# Design review: a nanobody against the ribosome assembly protein YhbY

The target is YhbY, a ribosome assembly RNA-binding protein from Legionellales; the chain used may be one domain of it.

Target sequence: MNKEQLLQLKKNAHHLKPVILIGQKGLSDAVMNETDVALNAHECIKVKVSGCERDERPMIINTLCESLNATLIDTIGHIAVIYRKNDKKSR

The binder is a nanobody of 125 residues, numbered straight along the chain rather than by an antibody scheme.

Starting design: QVQLQESGGGLVQPGGSLRLSCAASGLISSIRIMGWFRQAPGKEREFVAMIPTRVSSTDYADSVKGRFTISRDNGKNTVYLQMDSLKPEDTAVYYCAAAPVVYASYRRPERYDSWGQGTQVTVSS

Co-folded model of the target and the binder:
């Protein structure tokens, strides 16, 4: 992803709602599947991470992104904006 | 069932290095995260480092950042802790741990289901 694409995704992210909530149970199979489905449907989604300390949150987000082949676009407090292109949806 | 076996502990001078190994066996396909914890006499078991099994992300306790490196082999069933620039404060029993989920609070020992028996690391002049 180039810098221009990243900037455009950040601009559009302001209008997104949190779609995925990650709580105390962390990156369970259910959360991973739900996030995968949401990325397929929307490509760019908000994820809210709770149930951890402030210094654990970046690692949870990075692990989620690597596991799902998604890109971290931005973070705002407990909210991460993540992106994965769906070739069947976006042409 | 997952079994964990640590090795590589010992006595070393301040500023020295050690490399710990943790071999996992049994139902290793269920493991999603492995980590290292340590416990000094009279203290609670504390987080040192972690590595999820399917990604390259790693995390470290602030007290060891820049000095310790967690890594894994190609088969992902052995995890290493390279400990450099060792200090007397690093003296502890080091435990390997594993869990089937990357819990949000992965620095807490209660989030890990499997534990090794521990290996002693002593840093003294």
């Amino acid at each position: 992803m180039n810098k221009e694409q990243l900037l455009q995704l950040k601009k559009n992210a302001h209008h997104l709602k949190p779609v995925i909530l990650i709580g105390q149970k962390g990156l369970s199979d259910a959360v991973m599947n739900e996030t995968d489905v949401a990325l397929n449907a929307h490509e760019c989604i908000k994820v809210k991470v709770s149930g951890c300390e402030r210094d654990e949150r970046p690692m949870i987000i990075n692990t989620l992104c690597e596991s799902l082949n998604a890109t971290l676009i931005d973070t705002i407090g407990h909210i991460a904006v993540i992106y994965r292109k769906n070739d069947k949806k976006s042409r | 069932q997952v079994q964990l076996q640590e090795s590589g502990g010992g006595l070393v001078q301040p500023g020295g290095s050690l490399r710990l190994s943790c071999a996992a066996s049994g139902l290793i396909s269920s493991i999603r995260i492995m980590g290292w914890f340590r416990q000094a006499p009279g203290k609670e078991r504390e987080f040192v480092a972690m590595i999820p099994t399917r990604v390259s992300s790693t995390d470290y306790a602030d007290s060891v950042k820049g000095r310790f490196t967690i890594s894994r082999d190609n088969g992902k069933n052995t995890v290493y802790l390279q400990m450099d620039s060792l200090k007397p404060e690093d003296t502890a029993v080091y435990y390997c741990a594993a869990a089937p989920v990357v819990y949000a609070s992965y620095r807490r020992p209660e989030r890990y289901d499997s534990w090794g028996q521990g290996t002693q690391v002593t840093v003294s002049s």

Every complex here was modelled, and every verdict on binding was computed from those models; nothing was measured.

The starting design sat on the target with two of its loops. CDR2 lay along a helical stretch of the target: M50, S57 and D59 met M59, P52 met T63, and V55 rested against E66 and S67. S56 and S57 each hydrogen-bonded to E66 through both backbone and side chain. CDR3 covered the neighbouring surface. There V102 paired backbone to backbone with the target's L27, Y103 lay on K25, and Y106 covered E56, M59 and I60. R107 formed a salt bridge with D55. Both Y106 and R107 also hydrogen-bonded to E56 through their backbones. This design was the first template, and each later design is compared with the best one before it.

## P52Y

P52, in CDR2, touched the target only at T63. The replacement put a large aromatic side chain there.

In the P52Y variant, modelled recognition of the target was poorer, and the template stayed as it was. Y52 still met T63, but S56 lost both its hydrogen bonds to E66 and V55 lost S67. New hydrogen bonds from S57 to T63 and from the backbone of A104 to Q24 did not make up for this in the prediction. The bulk of tyrosine probably disturbed the rest of CDR2.

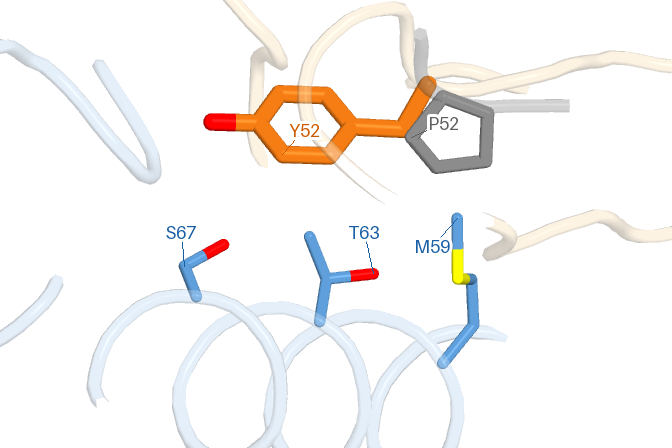
P52Y in close-up, with the old side chain in gray, the new one in orange and target residues M59, T63 and S67 in blue. In every panel, a dashed line is a polar contact in that particular model; a bond that most other predictions lack is treated as absent in the text.

## A104R

A104, in CDR3, lay close to a pocket-like group of target residues, including G23, G51, C52 and I60, but made only light contact with them. The replacement was long and positively charged.

Judged against the template, the predicted effect of A104R on binding was a reduction, so it was not kept. This came despite more contacts: R104 covered G23, Q24, S50, G51 and C52, its side chain hydrogen-bonded to the backbone of S50 and G51, and the binder's R32 gained a salt bridge with D29. The contacts do not explain the result. One possible cost is placing a charge against a partly nonpolar surface.

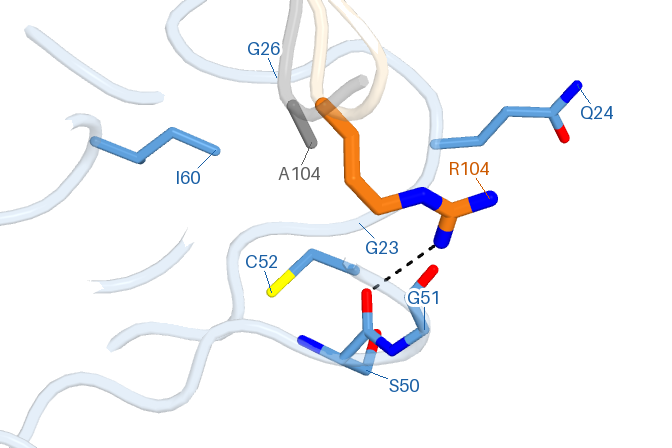
A104R beside target residues G23, Q24, G26, S50, G51, C52 and I60.

## A104P

The same alanine, with the same light contacts, was next replaced by proline, which is compact and nonpolar.

The binder with A104P was predicted to be a stronger hit than the template, and it became the new template. P104 settled against V49 and C52, V101 reached G26 and L27, and R32 again bridged to D29. Y106 gave up its backbone hydrogen bond to E56. Since the R32 bridge had also appeared with A104R, it cannot by itself account for the gain. A small nonpolar side chain probably suits this surface better than a charged one.

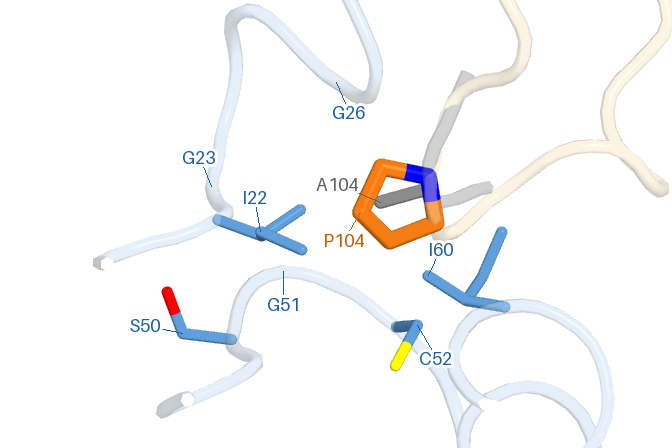
A104P beside target residues I22, G23, G26, S50, G51, C52 and I60.

## D59Y, V102I and P104F

Three replacements came together. D59 in CDR2 touched M59, V102 in CDR3 paired with and covered L27, and P104 lay on V49 and C52. All three new side chains were larger.

Under this combination, predicted affinity for the target went down, and the template was retained. F104 spread over eight target residues, from I22 to I60, and I102 added M59 to its contact with L27. Meanwhile S57 lost its backbone hydrogen bond to E66, and Y106 lost I60. The added bulk may have crowded its neighbours, though the three changes cannot be separated.

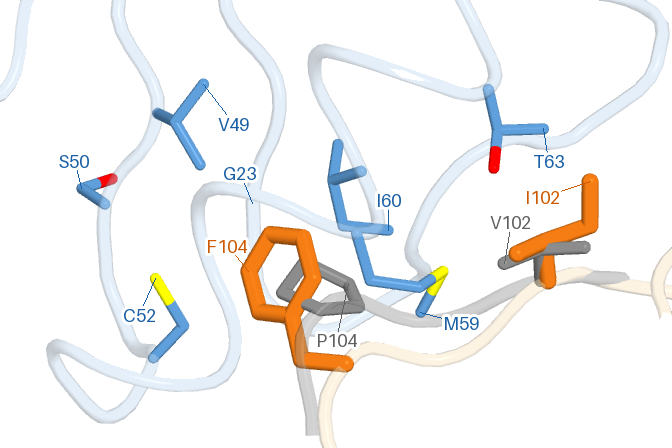
P104F and V102I beside target residues G23, V49, S50, C52, M59, I60 and T63.

## S56G and S105R

S56 held E66 through backbone and side-chain hydrogen bonds. S105, in CDR3, made slight contact with G51, C52 and E56. One replacement removed a side chain, and the other added a long, charged one.

The complex with S56G and S105R was predicted to be much looser than with the template, which was left unchanged. The model did not settle on a dependable arrangement, so its contacts cannot be read. Glycine cannot make the side-chain hydrogen bond that serine made, but the arginine may be equally to blame.

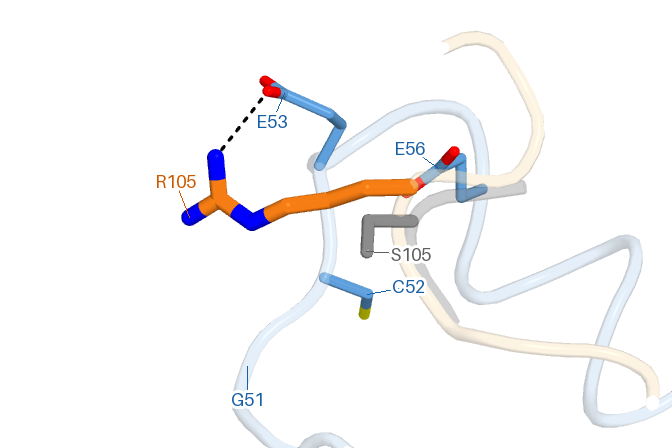
S105R beside target residues G51, C52, E53 and E56.

## S56T

Here S56 was replaced alone, by threonine, which is slightly larger but keeps the hydroxyl group.

In the S56T variant, predicted recognition of the target was intact, neither better nor worse, and the template did not change. T56 kept both hydrogen bonds to E66, which fits the shared hydroxyl.

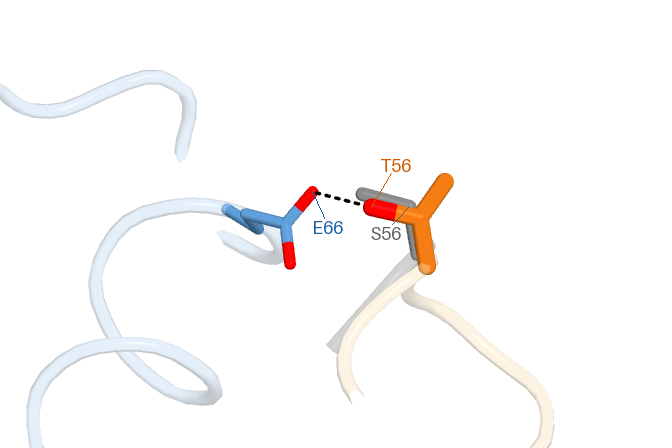
S56T beside target residue E66.

## S57P and S105G

S57 hydrogen-bonded to E66 through backbone and side chain, while S105 only grazed G51, C52 and E56. Proline replaced the first and glycine the second.

Judged against the template, the predicted effect on binding was an improvement, and the pair was carried forward. P57 lost the bonds to E66 and lay on N62 instead. G105 gained a backbone hydrogen bond to E56, V55 reached T63, and P104 extended to G51 and I60, while P52 lost its firm contact with T63. Trading polar contacts for nonpolar ones seems to have been affordable while S56 still held E66, but the two changes were not tested apart.

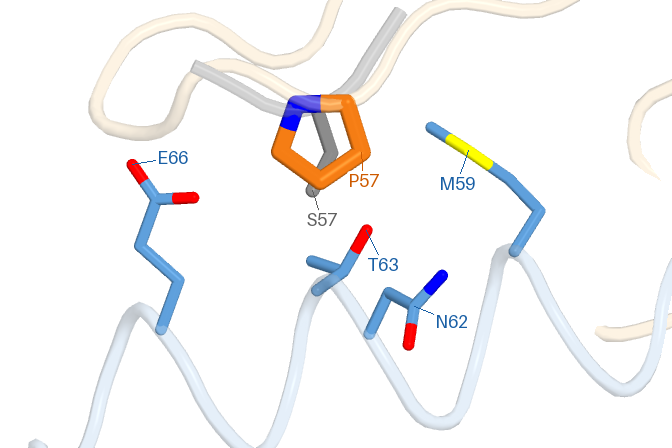
S57P beside target residues M59, N62, T63 and E66.

## S56T on the new template

The same threonine was tried again, now beside P57. S56 still made its two hydrogen bonds to E66.

The binder with S56T was predicted to be a comparable hit to the template, which stood. T56 kept both bonds and added side-chain contact with E66. Serine and threonine again looked interchangeable.

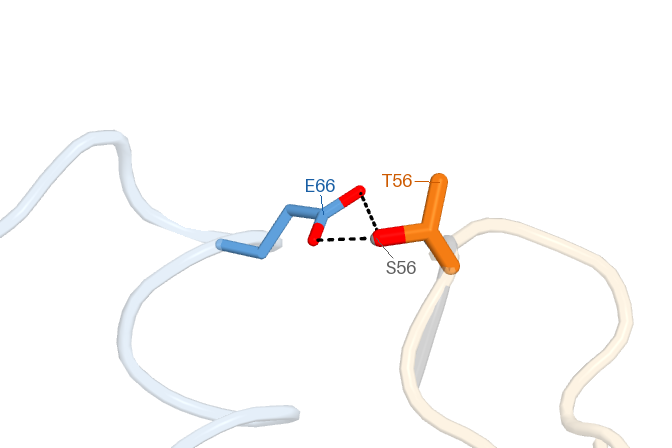
S56T, next to P57, with target residue E66.

## I28T, S56T and E110S

Threonine at 56 returned with two changes at positions that had no steady contact with the target: I28 in CDR1 and E110 in CDR3.

Predicted affinity held steady, and the template was not replaced. T56 bonded to E66 as before, and neither T28 nor S110 found a steady contact, in keeping with a neutral result.

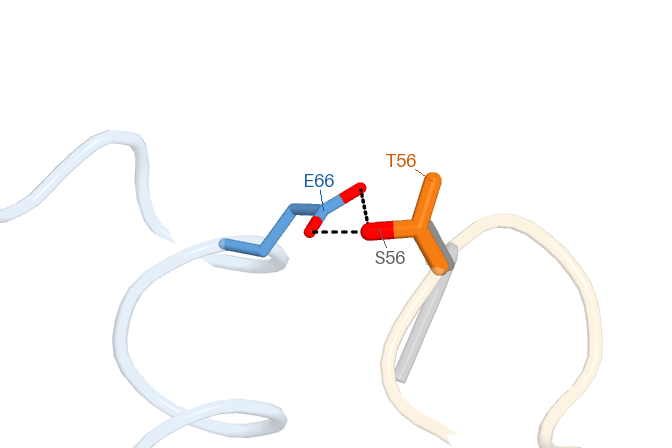
S56T, in the design that also carries I28T and E110S, with target residue E66.

## Y103V, Y106K and R107L

This design altered three CDR3 residues at once. Y103 lay on K25. Y106 covered E56, M59 and I60 and made a backbone hydrogen bond to E56. R107 touched E56 and also bonded to it through its backbone.

The complex was predicted to be far looser than with the template, which remained in place. No reliable arrangement emerged. Two aromatic rings and one positive charge were lost together, so the damage cannot be assigned to any one of them.

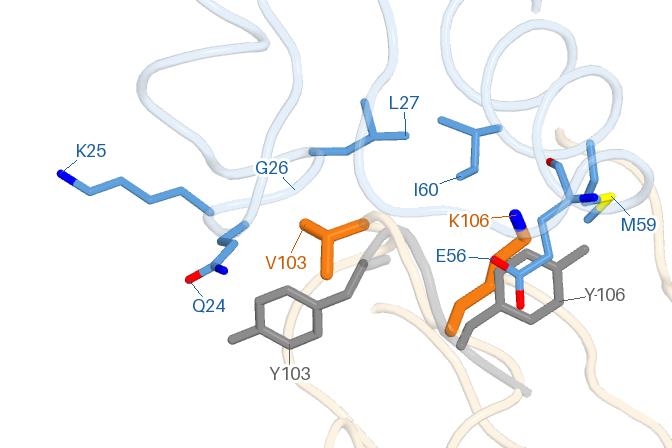
Y106K and Y103V, laid onto the earlier design's pose, with target residues Q24, K25, G26, L27, E56, M59 and I60.

## V55T and R107N

V55, in CDR2, rested on T63, E66 and S67; R107 held E56 as described above. Both replacements were polar and uncharged.

In this variant, modelled recognition of the target was far poorer, and the template was kept. The prediction again gave no trustworthy pose. Threonine is more polar than valine, and asparagine lacks arginine's charge; either loss could matter.

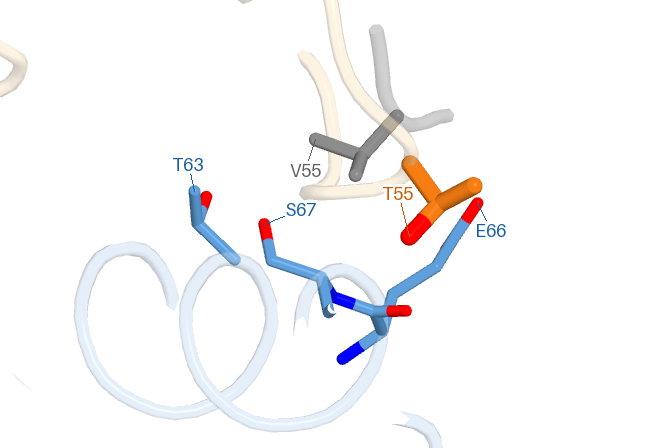
V55T, laid onto the earlier design's pose, with target residues T63, E66 and S67.

## S56H, V101F and V102M

S56 bonded to E66, V101 touched G26, L27 and S28, and V102 paired with L27. All three received larger side chains.

Judged against the template, the predicted effect was a reduction, and the changes were dropped. H56 kept both hydrogen bonds to E66, and M102 kept its pairing with L27 while reaching I60 and T63. F101 lost G26, however, and both P104 and Y106 lost I60. M102 may have taken over space that those two had used.

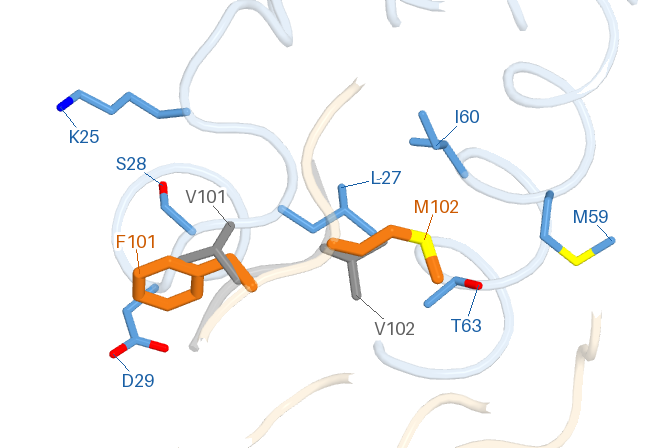
V102M and V101F beside target residues K25, L27, S28, D29, M59, I60 and T63.

## Y106R

Y106 was then replaced alone. Its ring covered E56, M59 and I60, with acidic D55 close by, and arginine brought a positive charge.

The binder with Y106R was predicted to be a far weaker hit than the template, which was unchanged. R106 did form salt bridges with D55 and E56, and it kept the backbone hydrogen bond and M59. But it lost I60 and the whole pose shifted: S56 let go of E66, and P57 let go of N62. Charge pairing apparently could not stand in for the aromatic ring.

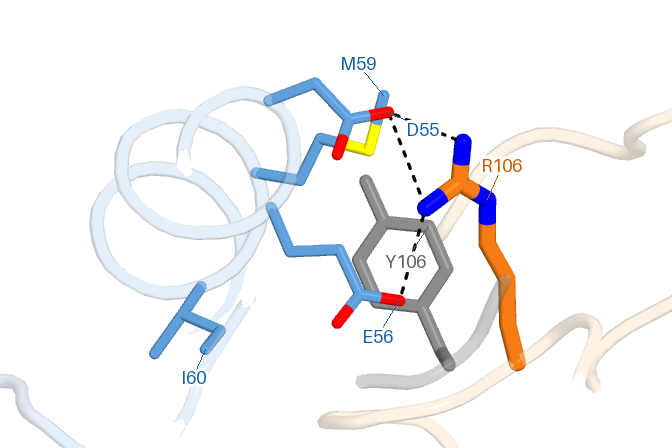
Y106R beside target residues D55, E56, M59 and I60.

## V55G, P57S and P104G

V55 lay on T63, E66 and S67, P57 on N62, and P104 on G23, G51, C52 and I60. Each replacement was smaller or more polar, and S57 restored an earlier residue.

Under these three changes, predicted affinity went down, and the template held its place. S57 recovered its hydrogen bonds to E66, but G55 and G104 kept only faint contacts, and R107 lost its hold on E56. Lost nonpolar surface is a likely cause, shared among the three.

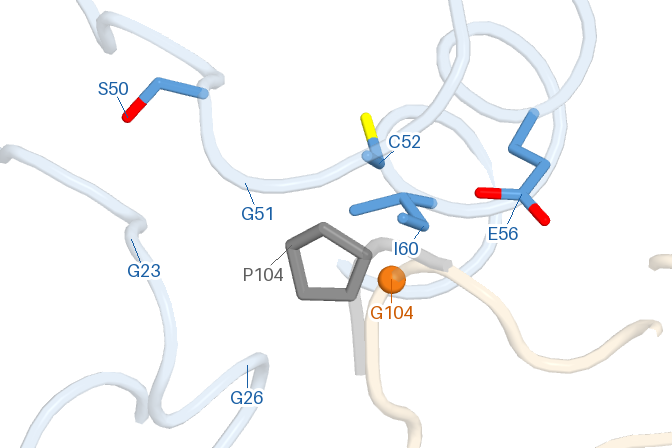
P104G beside target residues G23, G26, S50, G51, C52, E56 and I60.

## R32T, D59N and Y106K

R32, in CDR1, lay near D29 with only light contact in this template. D59 touched M59, and Y106 held its usual place over E56, M59 and I60. The replacements removed two charges and put lysine where the tyrosine had been.

The complex was predicted to be much looser than with the template, which was retained. No dependable pose came out. The loss of the Y106 ring is a plausible contributor, given the result of Y106R alone, but the other two changes cannot be cleared.

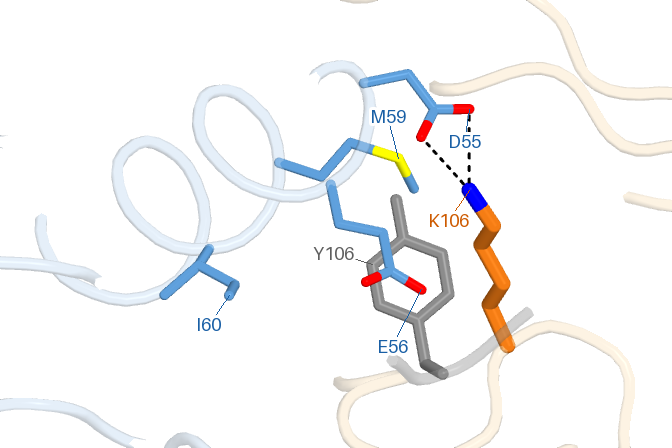
Y106K beside target residues D55, E56, M59 and I60.

## P52V, S56T and E110S

P52 now only brushed T63, S56 made its bonds to E66, and E110 touched nothing steadily. Valine, threonine and serine replaced them.

In this variant, predicted recognition of the target was better, and all three changes entered the template. V52 touched T63 as lightly as proline had, T56 kept its bonds and lay against E66, and P57 gained T63 as V55 lost it. S56T had looked neutral alone, which points towards P52V, but no design isolated it and the contacts hardly explain the gain.

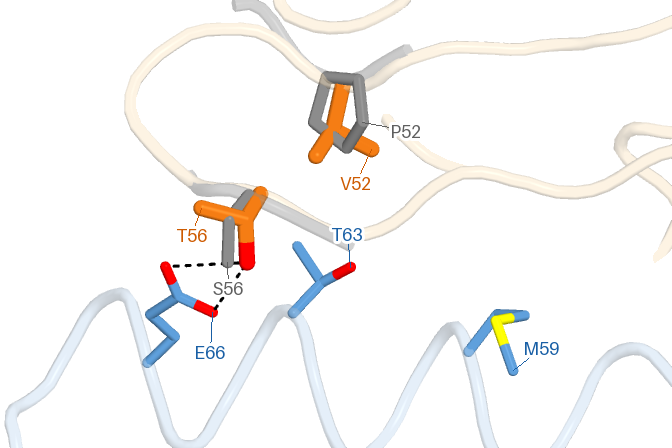
S56T and P52V beside target residues M59, T63 and E66.

## T56V and Y106F

T56 held E66 by backbone and side chain, and Y106 covered E56, M59 and I60 with a backbone bond to E56. Both replacements kept much of the shape but removed a hydroxyl.

Judged against the template, the predicted effect on binding was a large reduction, and neither change was kept. V56 still lay on E66 but lost both hydrogen bonds. F106 kept its side-chain contacts but lost its backbone bond, D59 left M59, and R107 let go of E56. Similar shape without the hydroxyls was apparently not enough, though which one mattered more is unknown.

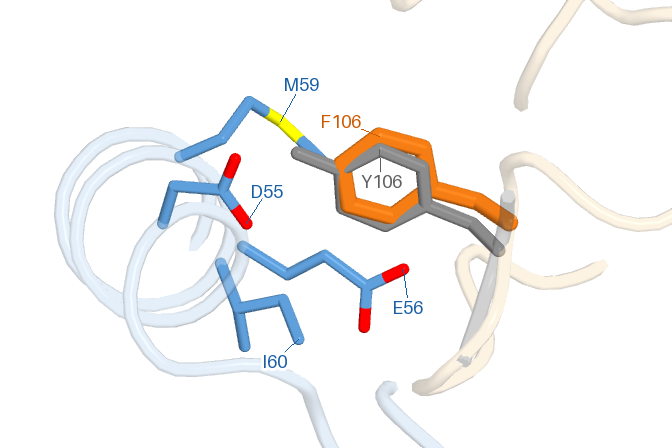
Y106F beside target residues D55, E56, M59 and I60.

## The best design

The best design was therefore the one carrying P52V, S56T, S57P, A104P, S105G and E110S, predicted to bind far better than the starting design.

Final design: QVQLQESGGGLVQPGGSLRLSCAASGLISSIRIMGWFRQAPGKEREFVAMIVTRVTPTDYADSVKGRFTISRDNGKNTVYLQMDSLKPEDTAVYYCAAAPVVYPGYRRPSRYDSWGQGTQVTVSS

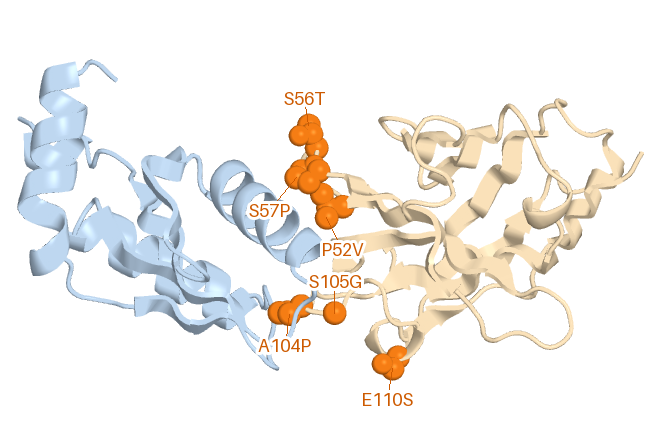
The whole final complex, with the target in pale blue, the binder in pale orange and the side chains that differ from the start as orange spheres.

## What this target wants from a binder

The predictions favor a CDR2 that holds E66 and a CDR3 that covers the target from L27 to I60. At binder position 56, they favor a small side chain with a hydroxyl: serine and threonine performed alike, while glycine, histidine and valine appeared only in losing combinations. Position 55 seems to want valine, and position 57 did well with proline, though neither was tested alone. Position 52 favors something compact, since tyrosine alone was worse.

In CDR3, Y106 is the clearest anchor. Arginine alone was far worse there despite new salt bridges, and lysine and phenylalanine failed in company. Position 104 favors proline, small and nonpolar; arginine alone was worse, and phenylalanine and glycine were in losing sets. Position 105 probably needs to stay small. V101, V102, Y103 and R107 are best left alone, because every design that changed them lost ground, always with other edits present. The same caution covers R32, which can pair with D29, and D59, which meets M59.

What to avoid is bulk or charge added for the sake of more contacts: several designs gained contacts and were still predicted to bind less well. Positions 28 and 110 look tolerant. One untested point remains: the binder's framework residue D62 sits near the target's D55, and two like charges there may be unhelpful.